A site that mixes exposed charges with small nonpolar patches poses two problems at once: a binder has to cover the greasy surface while finding partners for the polar groups it takes out of water. That was the situation on this largely helical arginine transporter protein from Alphaproteobacteria, and the binder was an antibody Fv. All structures and outcomes here were computed rather than measured.

Target sequence: MKTFAFAAALAVFSVPVIEAHAGPIESACLRSDRPGASRGLCGCIQNAADLTLTRGDQKQAARFFRDPHEAQEVRQSDRRRDAAFWERYRRFGATAEAFCS

Starting Fv: VH: QVQLVQSGAEVKKPGASVKVSCKASGYTTSLLVMHWVRQAPGQGLEWMGYIVLSNGETKYHQNFKDRVTMTRDTSISTAYMELSRLRSDDTAVYYCARDYHFPSSSVFFAYWGQGTTVTVSS VL: DIVMSQSPSSLSASVGDRVTITCKSSQSLYDSRNGKNRLAWYQQKPGKSPKLLIYWAKYLQSGVPDRFSGSGSGTDFTLTISSLQPEDFATYYCQQFSSPSTFGQGTKLEIK

Modelled complex:
Amino acid sequence: MKTFAFAAALAVFSVPVIEAHAGPIESACLRSDRPGASRGLCGCIQNAADLTLTRGDQKQAARFFRDPHEAQEVRQSDRRRDAAFWERYRRFGATAEAFCS
Amino acid sequence: QVQLVQSGAEVKKPGASVKVSCKASGYTTSLLVMHWVRQAPGQGLEWMGYIVLSNGETKYHQNFKDRVTMTRDTSISTAYMELSRLRSDDTAVYYCARDYHFPSSSVFFAYWGQGTTVTVSS
Amino acid sequence: DIVMSQSPSSLSASVGDRVTITCKSSQSLYDSRNGKNRLAWYQQKPGKSPKLLIYWAKYLQSGVPDRFSGSGSGTDFTLTISSLQPEDFATYYCQQFSSPSTFGQGTKLEIK
């Protein structure tokens, strides 16, 4: 009499955790010396950026965390591209203020 | 277009406390870091600390950490600085101040309140 | 704390003079992340709040006359007024804005 013991191997499906990638604003905010920088605040600021800024705008705005003088240059620029960007950036700031309070 | 309006002058006795308010007006109040700086008569400027208005996080200069408390009320866009156990050498003008480079910077001061004179006399 | 030393403590000058005020820090203020120095200059007139003149050692704040300029790097910094005007009578402060922030003791400028 041959008894077959079947050890049923339970296959544990590990669902891959899809890690959300930090956007350029969140990443720059977290790396900055901004007081109060946290995953919560910087993530909220990123959400405001997603509603108000293009991807290219976000890359430009992210540089302002490292080099705030660039923001002043863009604000004072006579170029039409920079004036248009500055209006979107102002809306971004207002949206972040409203969402992240 | 940002204005910082502080509470009025105060006269206190040694050992008392004082609470100075700073109301921000304009469109950038919820993400502000509010700094406090004082100036004794005929003296220079002394940084006291900051509060992050969105979450209440504070950092105090070592000279004040045992006596200063900074708070905020975001519903009225107001920051507070309370200094306890007052001494005569706490007689000074107290300023609130902040940077305009929202949201990316907050460490040098483009905007200042008008100052609040606190006199501590025995 | 980073100690900020200004010199001179006071000076008198005539309208039209070139004026220099120096500020020395006990540690380098150079920020390698952006290649700039963490220093600001303020003007304060009697009974008034300080007014920002220069940020990041050399950039002129909006609305400040171009006779003001900032220079220097590392530990040694200079504020220059190229042609002194009567309204420039004030006390001038440097600030390092690393943490914790500290100010120089001030330079009082009197117009002859």

Numbering is sequential along each chain. Binder residues carry VH or VL, and all others belong to the target. Each trial was compared with the reference, meaning the best design up to that point.

## Trial 1: VL 56 and 59

Valine went in place of VL Trp56, which lay against target Pro68, and threonine in place of VL Tyr59, which touched target His69. According to the model, the pair decreased binding, and it was dropped. No reliable pose emerged, so lost aromatic packing was only a guess at the cause.

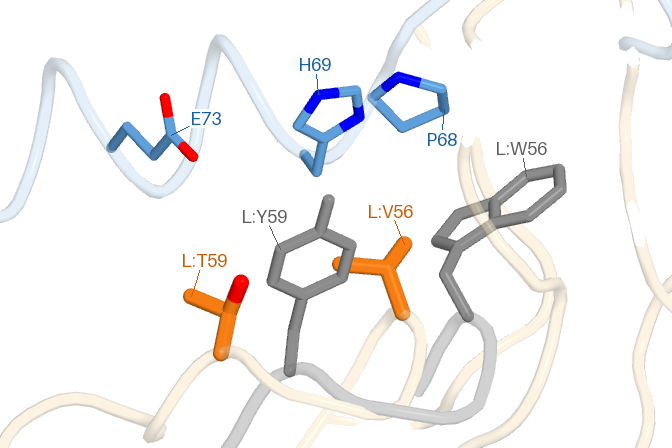
Valine and threonine in place of VL Trp56 and VL Tyr59 near Pro68, His69 and Glu73, with old side chains gray, new ones orange and target residues blue. Here and below, any dashes link polar atoms that lie close in one sampled model; the discussion ignores those that don't recur across predictions.

## Trial 2: VH 33

Phenylalanine was tried in place of VH Val33, which rested on target Pro35. Carrying it, the Fv was predicted to bind more weakly, so valine stayed. The complex could not be modelled with confidence, though the ring may have been too bulky there.

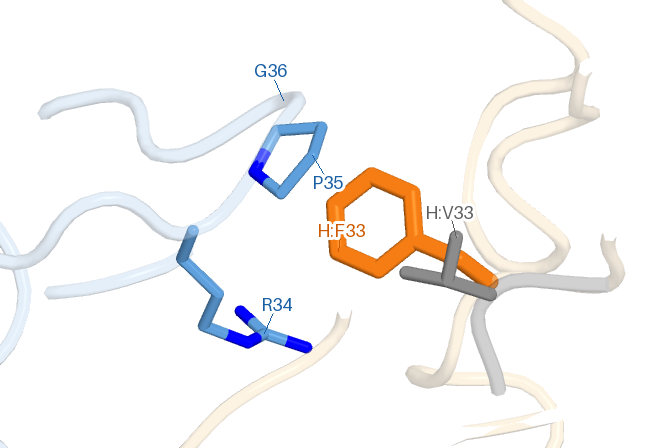
Phenylalanine in place of VH Val33, near Arg34, Pro35 and Gly36.

## Trial 3: VH 55

Threonine went in place of VH Asn55, which grazed target Gly36. The computed verdict was an equivalent binder, and asparagine stayed. Threonine only brushed Leu41, suggesting a peripheral position.

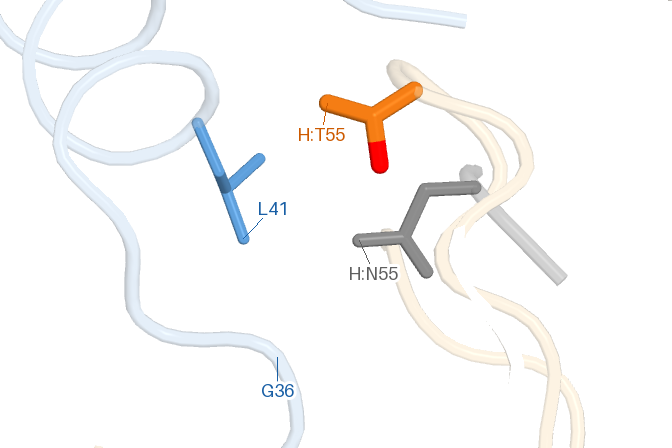
Threonine in place of VH Asn55, near Gly36 and Leu41.

## Trial 4: VL 55

Histidine went in place of VL Tyr55, a framework residue that hydrogen-bonded to target His69 and lay against both His69 and Gln72. Modelled binding increased, and this became the reference.

Histidine hydrogen-bonded to Gln72. Elsewhere, VH Tyr100 gained a hydrogen bond to Arg75 and VH picked up contacts with target Cys100 and Ser101, although VH Val52 left Pro35. The smaller ring may have let the whole Fv settle differently.

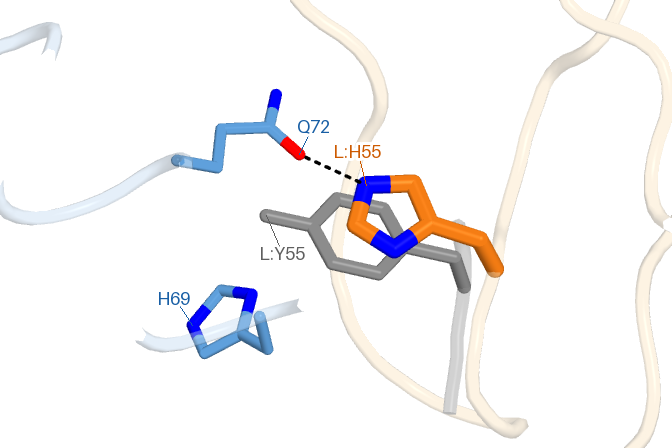
Histidine in place of VL Tyr55, with His69 and Gln72.

## Trial 5: VH 28, 104 and 107

This trial put arginine in place of VH Thr28, methionine in place of VH Ser104 and tryptophan in place of VH Val107. The threonine had skimmed target Glu97, the serine had touched Phe64 and Phe65, and the valine had met Pro35. The resulting Fv was expected to bind much like the reference and was not kept.

Arginine lay against Gly93 and Glu97, methionine kept serine's partners, and tryptophan added a hydrogen bond to the Asp33 backbone. The contacts did not explain why these additions brought no net gain.

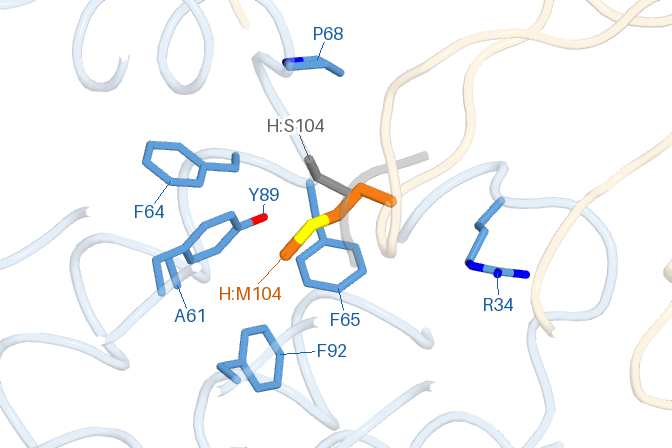
Methionine in place of VH Ser104, among target residues including Phe64, Phe65, Tyr89 and Phe92.

## Trial 6: VL 56

Tyrosine was tried in place of VL Trp56, which covered target Pro68. The predicted verdict was an improved binder, and the substitution was carried forward. Tyrosine still covered Pro68, while VL His55 gained a hydrogen bond to His69. Aromatic faces pair well with proline, and the smaller one perhaps gave its neighbour more room.

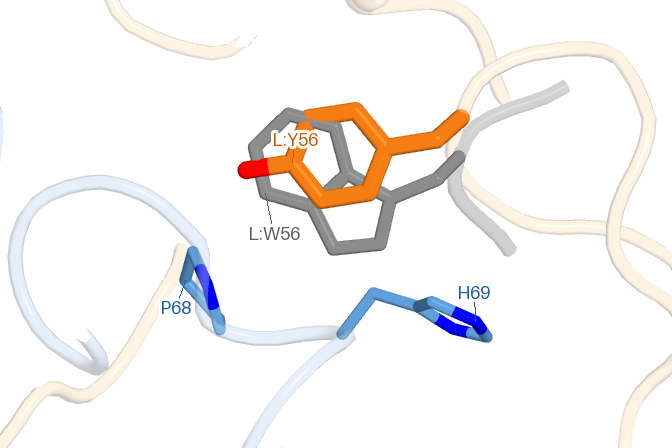
Tyrosine in place of VL Trp56, beside Pro68 and His69.

## Trial 7: VL 59

Phenylalanine went in place of VL Tyr59, which leaned on target His69. In the model, binding was essentially unaffected, and tyrosine stayed. The ring kept its contact, so the hydroxyl seemed dispensable.

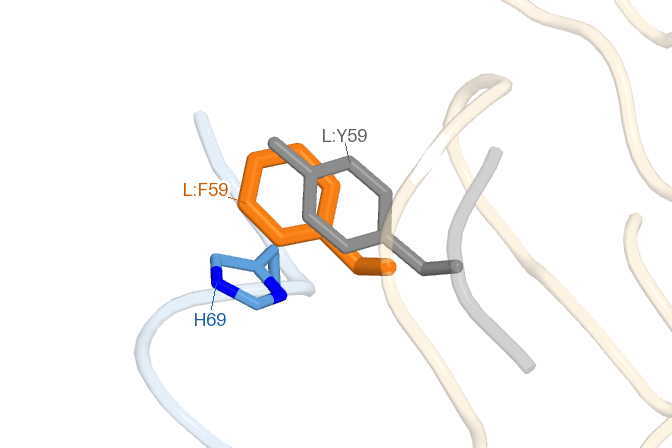
Phenylalanine in place of VL Tyr59, beside His69.

## Trial 8: VH 28 and 101

Leucine went in place of VH Thr28, which just reached target Glu97, and tryptophan in place of VH His101, which had no consistent partner. With both, the Fv was predicted to bind more strongly and became the reference.

Leucine settled against Gly93 and Glu97, and tryptophan against Pro68, Ala71, Arg75 and Trp86. VH Thr29 and VH Ser30 gained hydrogen bonds to Glu97, while VH Ser54 lost its hold on Cys100. Burying more surface probably helped, but neither substitution was tested alone.

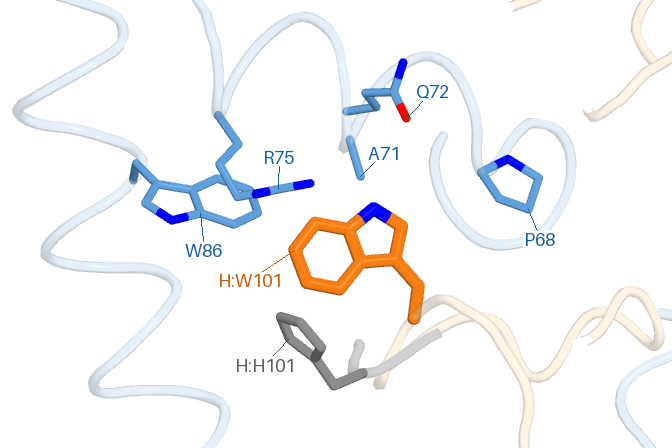
Tryptophan in place of VH His101, with Pro68, Ala71, Gln72, Arg75 and Trp86.

## Trial 9: VH 30

Arginine went in place of VH Ser30, which hydrogen-bonded to target Glu97 and Ser101. The computed verdict was better binding, and arginine was kept.

It retained the backbone bond to Glu97 and the bond to Ser101, but lost serine's side-chain bond to Glu97, and no salt bridge appeared. VH Leu31 newly touched Ser101, while VH Trp101 left Pro68. These small shifts did not clearly explain the gain.

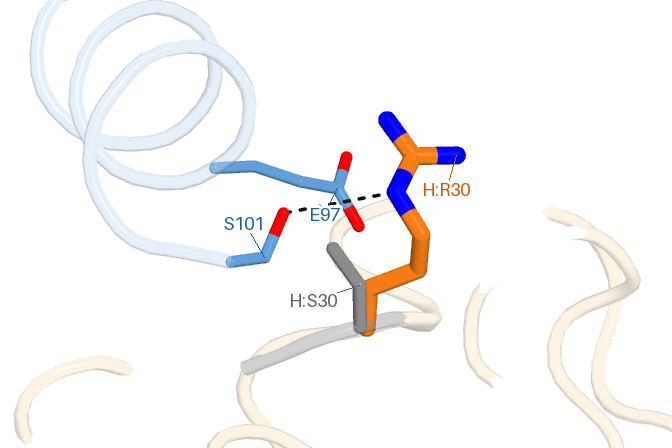
Arginine in place of VH Ser30, with Glu97 and Ser101.

## Trial 10: VH 27

Alanine was tried in place of VH Tyr27, which lay along target Arg90 and hydrogen-bonded to its backbone. According to the model, binding decreased, so tyrosine stayed. Alanine merely grazed Glu97, and new contacts by its neighbours apparently could not replace the ring and hydroxyl.

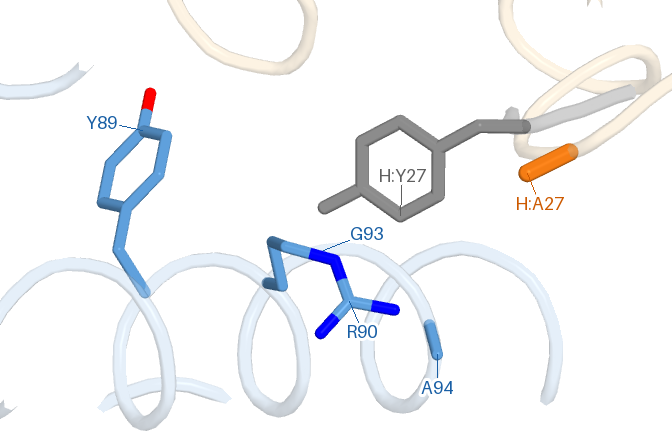
Alanine in place of VH Tyr27, near Tyr89, Arg90, Gly93 and Ala94.

## Trial 11: VH 104

Glycine went in place of VH Ser104, which by then touched target Pro68. This Fv was expected to bind about as well as the reference and was set aside. Glycine only skimmed Ala71, and VH Trp101 lost Arg75 and Trp86, hinting that the loop could rearrange at little cost.

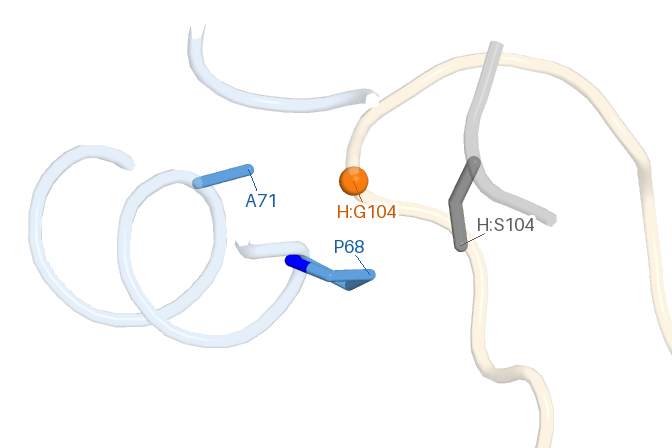
Glycine in place of VH Ser104 near Pro68 and Ala71, with the old binder overlaid on the new pose.

## Trial 12: VH 105

Glycine went in place of VH Ser105, which contacted target Arg34. The predicted verdict was an equivalent binder, and serine stayed. Glycine found no lasting partner, so that contact was probably worth little.

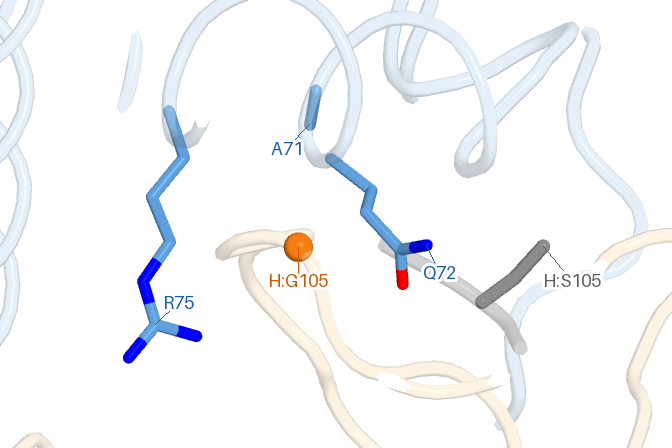
Glycine in place of VH Ser105 near Ala71, Gln72 and Arg75, with the old binder overlaid on the new pose.

## Trial 13: VL 33 and 59

Leucine went in place of VL Arg33 and serine in place of VL Tyr59. The arginine had formed a salt bridge with target Asp33 and a backbone hydrogen bond to Arg66, while the tyrosine had touched His69. Modelled binding fell sharply, and both were discarded.

Leucine scarcely reached Arg31 and Arg66, serine still touched His69, and VH lost hydrogen bonds to target Gly36 and Ser101. Losing the charge pair was a plausible cause, though the two substitutions were not separated.

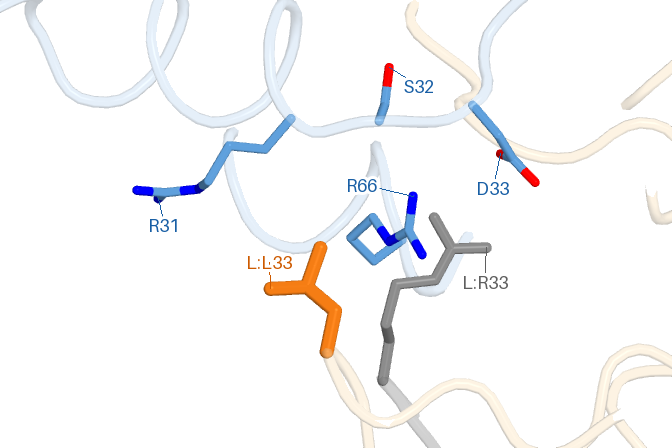
Leucine in place of VL Arg33, with target Arg31, Ser32, Asp33 and Arg66.

## Trial 14: VL 36

Serine was tried in place of VL Lys36, which formed a salt bridge with target Asp67 and lay against His69. Carrying it, the Fv was predicted to bind far more weakly, so lysine stayed.

Serine made no stable contact, VL His55 lost its bond to His69, and VH Trp101 left Arg75 and Trp86. Lysine's reach and positive charge probably anchored this part of the interface.

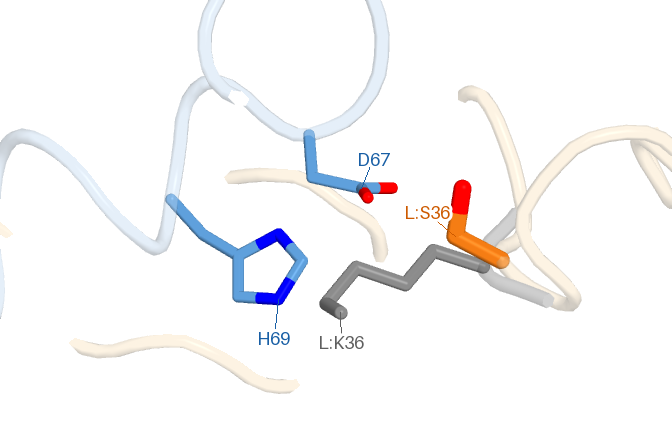
Serine in place of VL Lys36, near Asp67 and His69.

## Trial 15: VH 102, VL 34 and VL 55

This trial put valine in place of VH Phe102, arginine in place of VL Asn34 and glutamine in place of VL His55. The phenylalanine had nestled among target Ile45, Phe92, Gly93 and Ala96, the asparagine had hydrogen-bonded to the Arg66 backbone, and the histidine to His69. The computed verdict was a severely impaired binder, and none was kept.

Valine and glutamine made only glancing contacts, whereas arginine formed a salt bridge with Asp33 and bonded to the backbone of Arg31 and Ser32. Those polar gains may have been outweighed by uncovering the nonpolar patch, but no single substitution could be blamed.

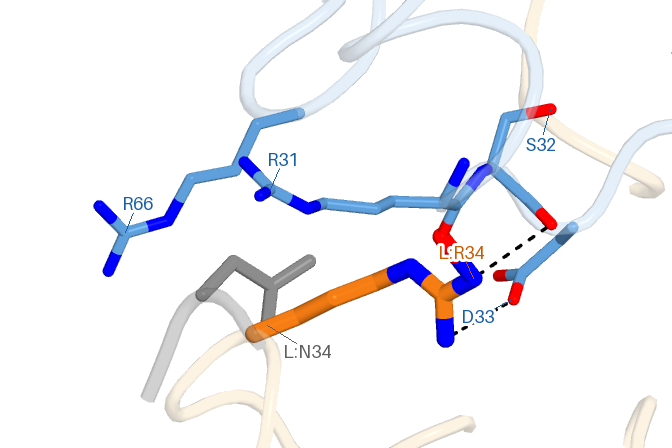
Arginine in place of VL Asn34 near target Arg31, Ser32, Asp33 and Arg66, with the old binder overlaid on the new pose.

## Trial 16: VH 101 and 103

Tyrosine went in place of VH Trp101, which touched target Ala71, Gln72, Arg75 and Trp86, and valine in place of VH Pro103, which touched Phe65, Tyr89 and Phe92. The model showed about the same binding, and the reference stood.

Tyrosine kept most of tryptophan's partners and hydrogen-bonded to Arg75, while valine met Phe64 and Phe65. VH Phe102 lost its backbone bond to Tyr89, so gains and losses may have cancelled.

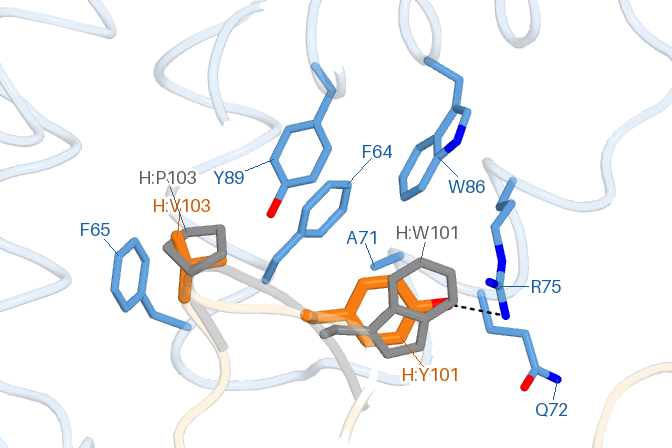
Tyrosine and valine in place of VH Trp101 and VH Pro103, among target residues including Phe64, Phe65, Arg75 and Trp86.

## Trial 17: VL 31, 55 and 59

Tyrosine went in place of VL Asp31, tyrosine in place of VL His55 and phenylalanine in place of VL Tyr59. The aspartate had lacked a regular partner, while the other two had touched target His69, the histidine through a hydrogen bond as well. With all three, the Fv was predicted to bind more strongly and became the reference.

VL Tyr31 lay against Asp33, VL Tyr55 hydrogen-bonded to both His69 and Gln72, and VL Phe59 stayed on His69. VH Asp99 also gained a salt bridge with Arg34. Removing a negative charge near Asp33 may have helped, but this was not isolated. Since trial 4 had favored histidine at VL 55, the preference there may have depended on its surroundings.

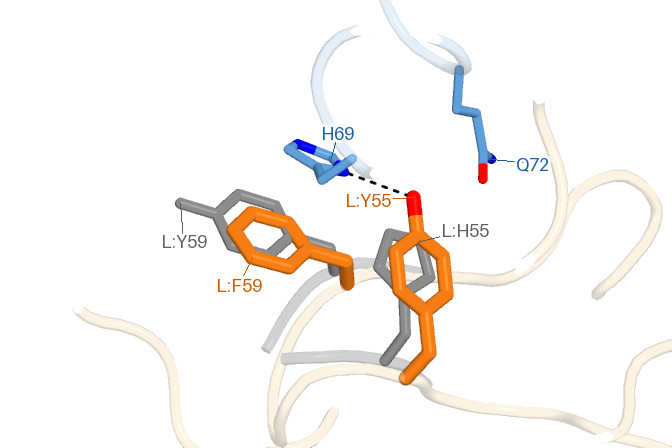
Tyrosine and phenylalanine in place of VL His55 and VL Tyr59, with His69 and Gln72.

## What the predictions favored

The trial 17 design was the best overall, with far better predicted binding than the start and a confidently modelled interface. It carried VH Leu28, VH Arg30, VH Trp101, VL Tyr31, VL Tyr56 and VL Phe59, with VL 55 back at tyrosine.

Final Fv: VH: QVQLVQSGAEVKKPGASVKVSCKASGYLTRLLVMHWVRQAPGQGLEWMGYIVLSNGETKYHQNFKDRVTMTRDTSISTAYMELSRLRSDDTAVYYCARDYWFPSSSVFFAYWGQGTTVTVSS VL: DIVMSQSPSSLSASVGDRVTITCKSSQSLYYSRNGKNRLAWYQQKPGKSPKLLIYYAKFLQSGVPDRFSGSGSGTDFTLTISSLQPEDFATYYCQQFSSPSTFGQGTKLEIK

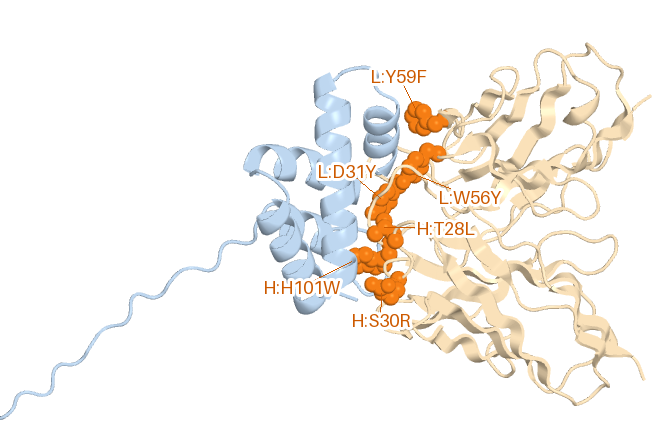
The whole final complex, with the target pale blue, the binder pale orange and side chains that differ from the start as orange spheres.

On VL, the predictions favored long cationic side chains facing the target's aspartates, most clearly VL Lys36 at Asp67. VL Arg38 paired with Asp33 in the final model, where VL Arg33 bonded to Arg31 and Arg66. Rings suited the Pro68 and His69 surface: tyrosine at VL 56, histidine or tyrosine at VL 55, and tyrosine or phenylalanine at VL 59.

On VH, they favored tyrosine at VH 27 against Arg90, leucine and arginine at VH 28 and 30, and backbone hydrogen bonds from that loop to Glu97. Large aromatics suited VH 101 and 102, with VH Phe102 covering the patch around Ile45 and Phe92. The exact seat of VH Trp101 was less certain, since it ended up against Cys29, Arg34, Ala37, Leu41 and Ile45.

Substitutions at VH 55, 104 and 105 offered little. The predictions argued against a bulky ring at VH 33 and against shortening VH Tyr27 or VL Lys36. On the weaker evidence of combined substitutions, they also discouraged removing the charge of VL Arg33 or the rings at VL 56 and VH 102.